A nanobody against a Planctomycetota DUF1844 domain-containing protein

The target was a DUF1844 domain-containing protein from a Planctomycetota bacterium: MACILPTLLHRASKGVIMSDASSALPEANFLTFCSGLCTQALMQLGEVPFPDSGQRQENLPFARYTIDILCILREKTQGNLTQEERSYLDAAIEDLQTRMAQKQS

The starting nanobody, numbered sequentially along its chain, was: QVQLQESGGGLVQAGGSLKLSCTASGLRIRIYGMGWFRQIARKKREFVASIGLIGDDTNYLDSVKGRFIISRDDAKNTLYLQMNSLKPEDTAVYYCAAGPGYEAATDPEEYDYWGQGTQVTVSS

Folding the sequences together gives this model.
């Protein structure tokens, strides 16, 4: 859990600067949260390097878990998303599921 | 497999306009920050423009601001760069790039997928 959160913040807030930490963090909203989970799933699929190591490494069970969390979020938020939020979440799940299927073929 | 394919390059006289397109396959651009970079032979790749996921989140190289307009059409899975008032200094190979995250990043290290490039030549 702790390793996942710092990783998400590092990729999403590229260029953290000690003199202005608030400008280096993403705005806390539903889209930035989902974008962080999407980035985490891409790392776990081996599509994006992990920031700590700079290495690409597949962990498909963890990727499946992260994709499942996005699906749960879509279910739990049904009827309560803006058009933009729904569009993003649908596209993210579709993209990630397609990549997962390609890794398992 | 992910592929970014640029098109729309060519030869144009100074003061003219070109519109570059970048069509993606194997990914949905809706969930990626997108950018345009350019490279003159034997020089490092230079940031040109980027566009994020939210609102008017765009960045431009200072020397192209006001002349170039980045835009995206998520339904067509295509990124655009409208290039107006072209100068000979704009001559380069232009690359489309995609990276995860919601922001309009300017650092090429934030981009994980790259196109093969399209040549833009501006004659004086």
């Amino acid at each position: 859990m702790a390793c996942i959160l710092p990783t998400l913040l590092h990729r999403a807030s590229k260029g953290v600067i000690m003199s202005d930490a608030s400008s280096a963090l993403p705005e806390a909203n539903f889209l930035t949260f989902c974008s962080g989970l999407c980035t985490q799933a891409l790392m776990q699929l081996g599509e994006v390097p992990f920031p700590d190591s700079g290495q690409r490494q597949e962990n498909l069970p963890f990727a499946r878990y992260t994709i499942d969390i996005l699906c749960i979020l879509r279910e739990k938020t049904q009827g309560n998303l803006t058009q933009e939020e729904r569009s993003y979440l649908d596209a993210a799940i579709e993209d990630l599921q397609t990549r997962m299927a390609q890794k398992q073929s | 497999q992910v592929q970014l394919q640029e098109s729309g390059g060519g030869l144009v006289q100074a003061g003219g306009s070109l519109k570059l397109s970048c069509t993606a396959s194997g990914l949905r651009i809706r969930i990626y920050g997108m950018g345009w970079f350019r490279q003159i032979a034997r020089k490092k790749r230079e940031f040109v423009a980027s566009i994020g996921l939210i609102g008017d989140d765009t960045n431009y190289l200072d020397s192209v601001k006001g002349r170039f307009i980045i835009s995206r059409d998520d339904a067509k899975n295509t990124l655009y760069l409208q290039m107006n008032s072209l100068k000979p200094e704009d001559t380069a190979v232009y690359y489309c790039a995609a990276g995860p995250g919601y922001e309009a990043a300017t650092d090429p290290e934030e981009y994980d997928y790259w196109g093969q490039g399209t040549q833009v030549t501006v004659s004086s």

All structures and outcomes here were computed, and none was confirmed by experiment.

The first mutant changed glutamate 103 to phenylalanine in the binder's CDR3, where the glutamate only grazed target Ala12 and Pro26. With this mutation, binding was predicted to be poorer. The ring lay against target Ser13, Ala24, Leu25 and Pro26, so the added contacts did not explain the loss. The starting design remained the template for further mutations.

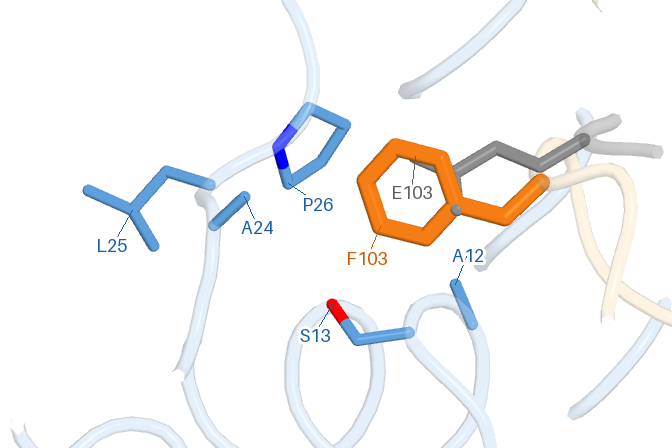
Glutamate 103 to phenylalanine near target Ser13, Ala24, Leu25 and Pro26, with the old side chain gray, the new one orange and target residues blue. Here and below, any dashes link polar atoms that lie close in one sampled model; a bond that most other predictions lack is treated as absent in the text.

Arginine 28 to leucine altered a CDR1 residue whose backbone hydrogen-bonded to target Asp95. In the model, this made the binder stickier. Leucine kept that bond and packed against target Ala91, Glu94 and Asp95, although binder Asp112 lost its salt bridge to target Arg11. A compact nonpolar side chain probably settled on this helix better than a long, charged one. This mutant became the template.

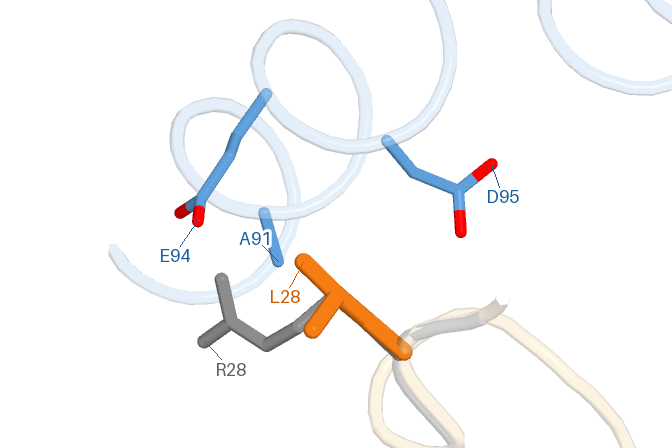
Arginine 28 to leucine beside target Ala91, Glu94 and Asp95.

Tyrosine 32 to arginine in CDR1 was paired with proline 100 to threonine in CDR3. The tyrosine had rested on target Leu42 and hydrogen-bonded to Asp95 and Arg99, while the proline lay against target Thr39 and Val48. The pair greatly worsened predicted binding and was dropped. No reliable pose emerged. Arginine might have been repelled by target Arg99, and threonine might have loosened the loop, but their effects could not be separated.

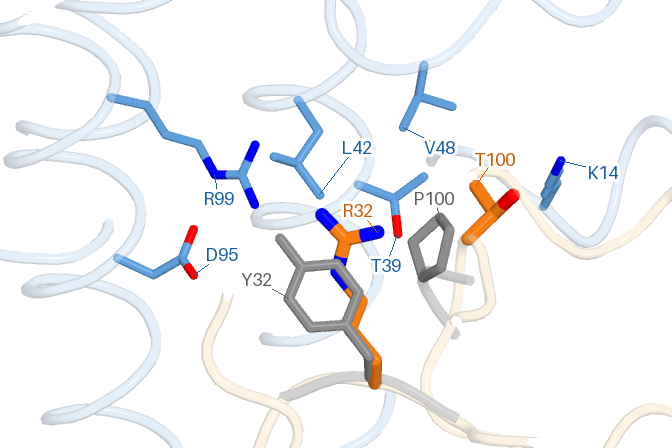
Tyrosine 32 to arginine and proline 100 to threonine, laid onto the template's pose near target Thr39, Leu42, Val48, Asp95 and Arg99.

Another mutant combined glycine 26 to histidine in CDR1 with tyrosine 102 to leucine in CDR3. The glycine's backbone had hydrogen-bonded to target Arg99, and the tyrosine had touched target Thr32. Predicted binding was much improved relative to the template. Histidine kept the backbone bond, while leucine nestled among target Leu31, Thr32, Ser35 and Tyr88. Binder Val2 also gained packing on target Arg99, as did binder Tyr113 on target Glu47. Leucine's fit between helices was a plausible cause, though neither mutation was tested alone. Both entered the template.

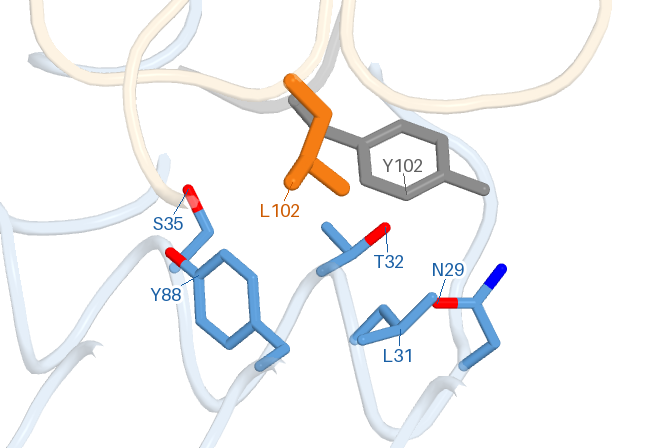
Tyrosine 102 to leucine among target Leu31, Thr32, Ser35 and Tyr88.

Isoleucine 54 to valine shortened a CDR2 side chain that packed against target Leu31. Binding was expected to be comparable, and the template kept isoleucine. Valine only brushed target Leu31 and Glu84, suggesting that close packing here contributed little.

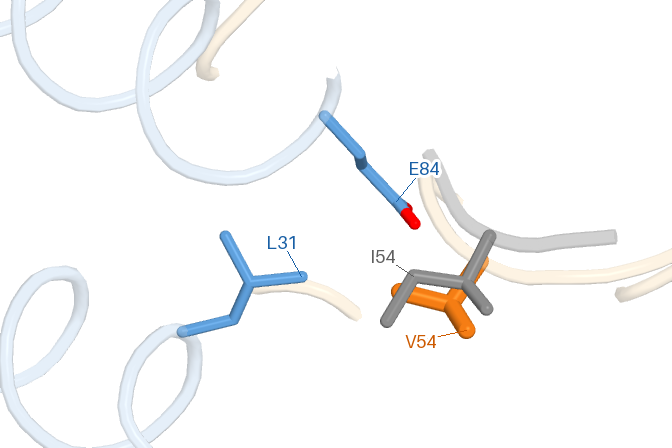
Isoleucine 54 to valine near target Leu31 and Glu84.

Leucine 102 to phenylalanine replaced the CDR3 residue seated among target Leu31, Thr32, Ser35 and Tyr88. The modelled binder became far less sticky, so leucine stayed. Phenylalanine reached only Leu31 and Thr32. Binder Val2 and His26 also lost their contacts with target Arg99, and binder Tyr113 its packing on target Glu47. Like the original tyrosine, this flat ring seemed to fit the site less well than a smaller, branched side chain.

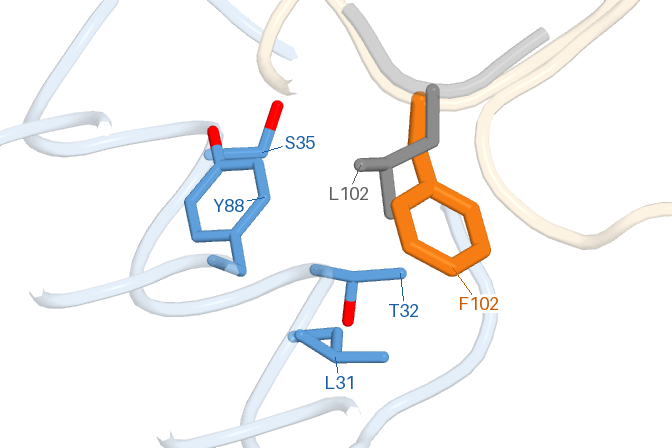
Leucine 102 to phenylalanine beside target Leu31, Thr32, Ser35 and Tyr88.

Tyrosine 32 to leucine acted on the CDR1 ring that lay against target Leu42 and Asp95 and hydrogen-bonded to Asp95 and Arg99. It sharply worsened predicted binding and was not kept. The model could not place the binder with confidence. Leucine offered nonpolar surface but lacked tyrosine's reach and hydroxyl, which probably mattered beside these charged residues.

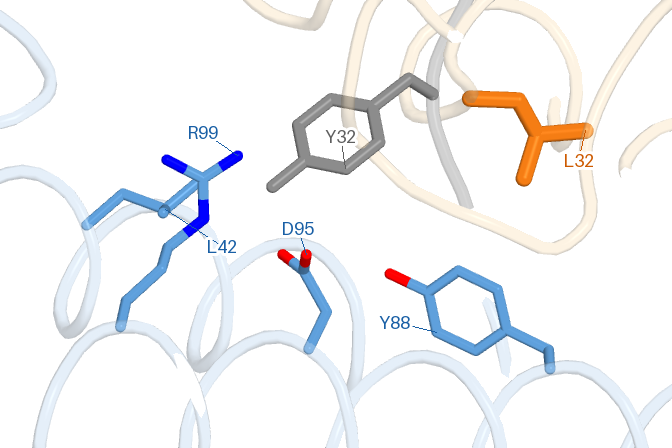
Tyrosine 32 to leucine near target Leu42, Tyr88, Asp95 and Arg99.

Tyrosine 32 to isoleucine exchanged the same ring, with its contacts to target Leu42, Asp95 and Arg99, for a side chain branched nearer the backbone. The computed verdict was much weaker binding than the template, which stood. Again there was no dependable pose, suggesting that hydrophobicity alone was not enough here.

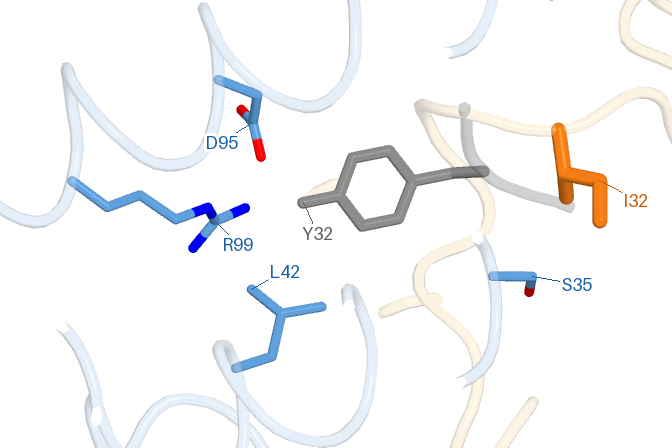
Tyrosine 32 to isoleucine near target Ser35, Leu42, Asp95 and Arg99.

Histidine 26 to tryptophan enlarged the CDR1 residue whose backbone bonded to target Arg99. Binding was predicted to be far poorer, and histidine was retained. Tryptophan leaned on target Gln102, but the backbone bond disappeared. Binder Val2 lost target Arg99, and binder Arg30 lost its bond to the target Glu84 backbone and its packing on Ser87. The bulky ring may have pushed CDR1 out of position along the helix.

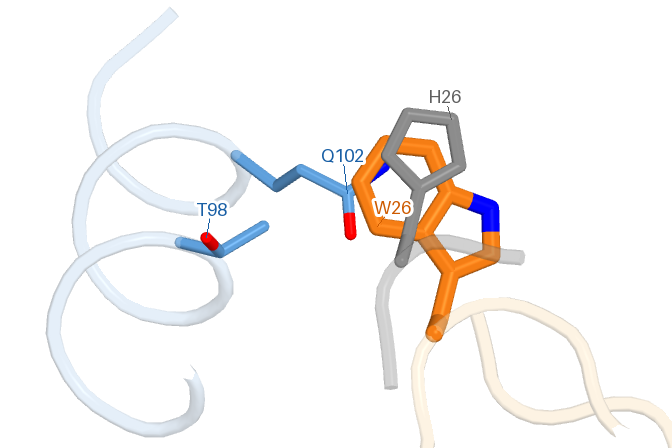
Histidine 26 to tryptophan beside target Thr98 and Gln102.

Glutamate 110 to leucine removed a CDR3 charge that formed a salt bridge with target Arg11, on a side chain that also touched Lys14. This left the modelled binder about as sticky as before, and the template was unchanged. Leucine packed against both target residues and made a backbone hydrogen bond to Arg11, perhaps offsetting the lost salt bridge.

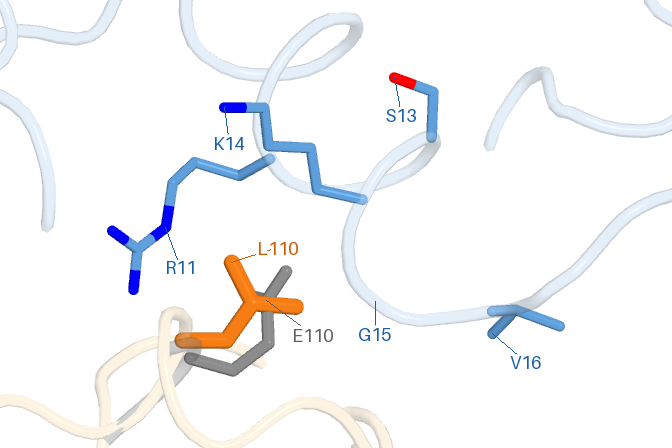
Glutamate 110 to leucine near target Arg11, Ser13 and Lys14.

Isoleucine 54 to tyrosine was then combined with glutamate 110 to glutamine. The isoleucine had touched target Leu31, and the glutamate Arg11 and Lys14. Together they greatly worsened predicted binding and were discarded. The pose shifted, and neither new residue held a lasting contact. Binder Leu28 lost target Ala91, while binder Arg30 lost target Glu84 and Tyr88. Since position 110 had tolerated losing its charge, tyrosine's bulk was a possible culprit, but this was not isolated.

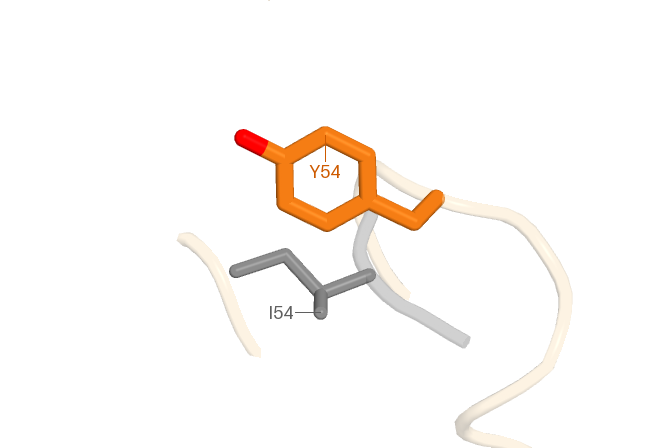
Isoleucine 54 to tyrosine, with the old binder laid onto the new pose and no target residue close enough to draw.

Glycine 101 to histidine added a side chain where CDR3 skimmed target Ser35 and Thr39. Predicted binding was essentially unchanged relative to the template, which kept glycine. Histidine found no consistent partner, although neighboring Pro100 gained a backbone hydrogen bond to target Thr39. The loop apparently accommodated the ring without benefiting from it.

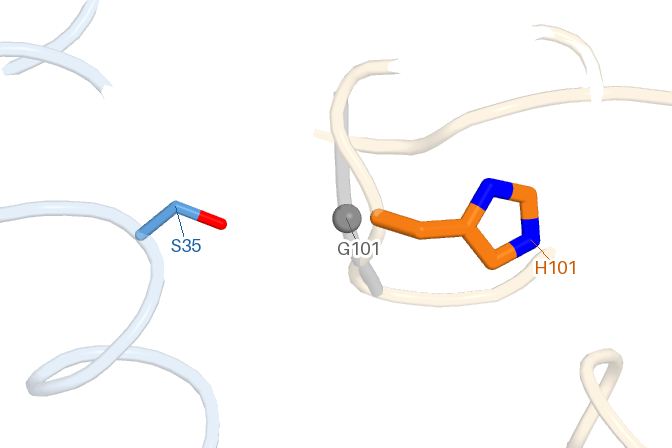
Glycine 101 to histidine near target Ser35.

Isoleucine 31 to tyrosine changed a CDR1 residue tucked against target Tyr88, Ala91, Ala92 and Asp95. Binding was expected to be far poorer, and isoleucine stayed. No trustworthy pose was found. The small alanines probably let the helix approach so closely that a tyrosine ring had no room.

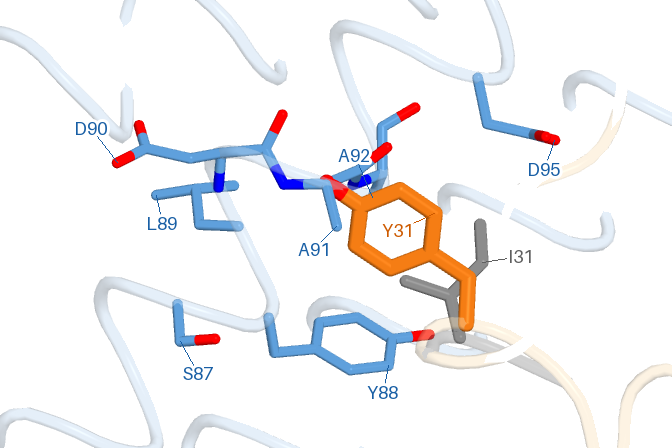
Isoleucine 31 to tyrosine, laid onto the template's pose near target Tyr88, Ala91, Ala92 and Asp95.

Tyrosine 32 to glutamine came with isoleucine 54 to threonine, replacing residues that met target Leu42, Asp95 and Arg99, and target Leu31, respectively. The modelled binder was much less sticky, and neither mutation was kept. Its placement was uncertain. The result matched the other replacements of binder Tyr32, though threonine could also have contributed.

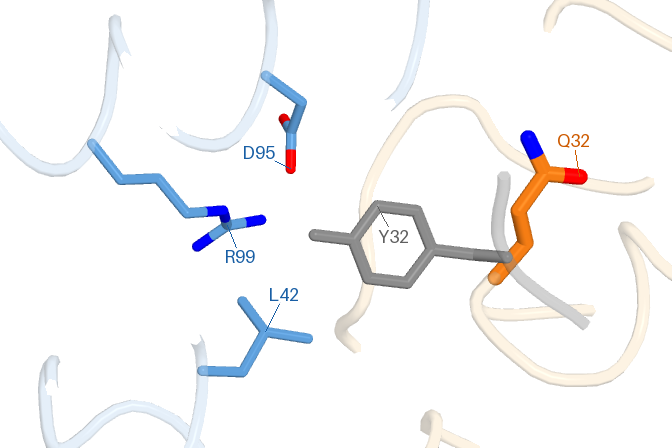
Tyrosine 32 to glutamine near target Leu42, Asp95 and Arg99.

Aspartate 107 to asparagine neutralized a CDR3 residue with no persistent target contact. It left predicted binding about the same and was not adopted. Asparagine likewise stayed unengaged, so the charge here seemed unimportant.

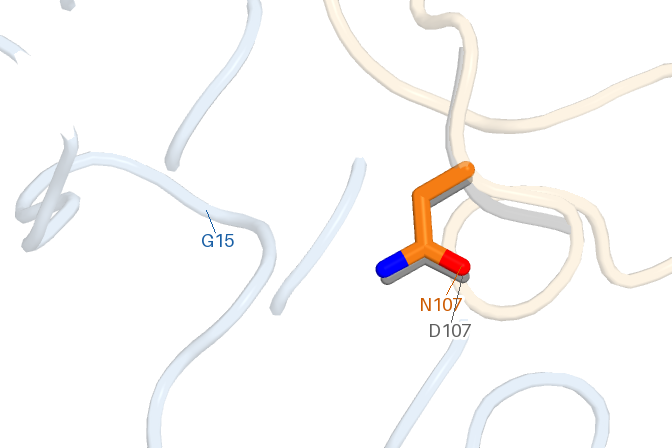
Aspartate 107 to asparagine near target Gly15.

Aspartate 107 to tyrosine was paired with tyrosine 113 to glycine, both in CDR3. The aspartate had no regular partner, whereas the tyrosine packed on target Glu47 and hydrogen-bonded to it and to Arg99. Computed binding was greatly weakened relative to the template, which was retained. The model gave no convincing pose. Losing Tyr113's link between a target loop and helix was the likelier cause, although the new ring at 107 could not be excluded.

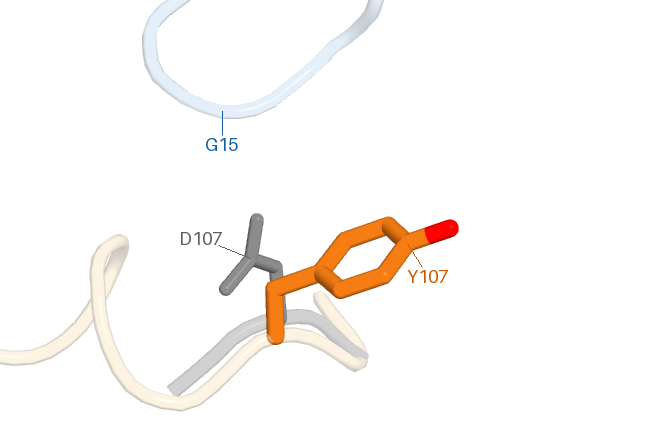
Aspartate 107 to tyrosine, laid onto the template's pose near target Gly15.

Aspartate 112 to histidine changed a CDR3 residue that, in this template, formed salt bridges with target Arg11 and Arg56 and touched Val48. Binding was predicted to be better. Histidine gave up the salt bridges and packed against target Val48 and Pro49. A ring against this nonpolar stretch of loop may have been worth more than charge pairs that compete with water. This mutant became the template.

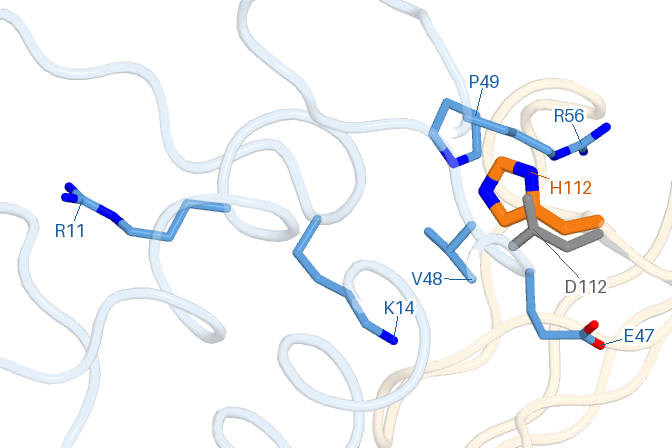
Aspartate 112 to histidine among target Arg11, Val48, Pro49 and Arg56.

Histidine 26 to methionine was combined with leucine 28 to tyrosine in CDR1. Their backbones had bonded to target Arg99 and Asp95, respectively, and the leucine had packed on Ala91, Glu94 and Asp95. The modelled binder became far less sticky, and both mutations were dropped. The backbone bonds survived and methionine touched target Gln102, but tyrosine no longer reached Glu94. These small differences did not explain so large a loss.

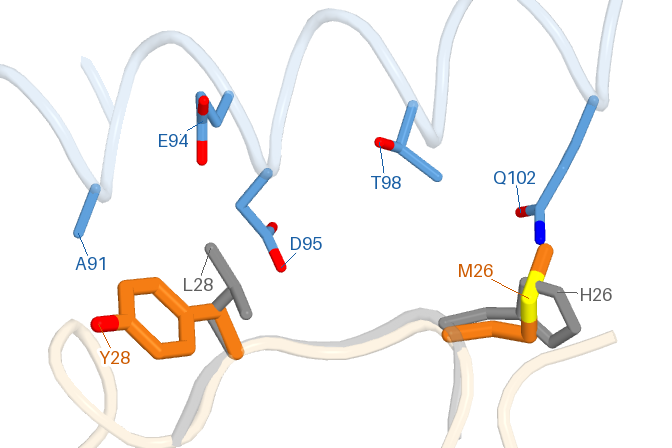
Histidine 26 to methionine and leucine 28 to tyrosine near target Ala91, Glu94, Asp95, Thr98 and Gln102.

The best design carried glycine 26 to histidine, arginine 28 to leucine, tyrosine 102 to leucine and aspartate 112 to histidine. It had a confidently modelled interface and was predicted to bind far better than the start: QVQLQESGGGLVQAGGSLKLSCTASHLLIRIYGMGWFRQIARKKREFVASIGLIGDDTNYLDSVKGRFIISRDDAKNTLYLQMNSLKPEDTAVYYCAAGPGLEAATDPEEYHYWGQGTQVTVSS

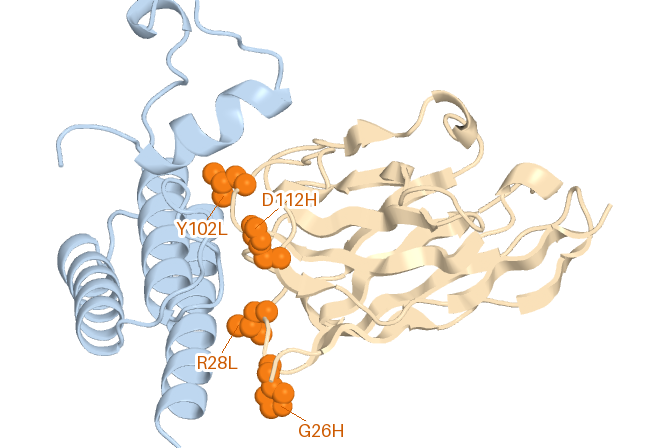
The final complex, with the target pale blue, the binder pale orange and the changed side chains as orange spheres.

Overall, the predictions favored a close CDR1 fit along the target helix from Glu84 to Arg99. This meant histidine at binder position 26, leucine at 28, a hydrogen-bonding arginine at 30, a compact isoleucine at 31, and tyrosine at 32 to bridge target Leu42 and Asp95. In CDR3 they favored leucine at 102 between target Leu31 and Tyr88, and histidine at 112 against target Val48 and Pro49. Binder Pro100 and Tyr113, which bonded to target Glu47 and Arg99, looked worth keeping, though each was changed only in a double mutant. Positions 54, 101, 107 and 110 each tolerated a single mutation without gain. The predictions argued against replacing binder Tyr32 and against large aromatic side chains at 26, 31, 102 or 103.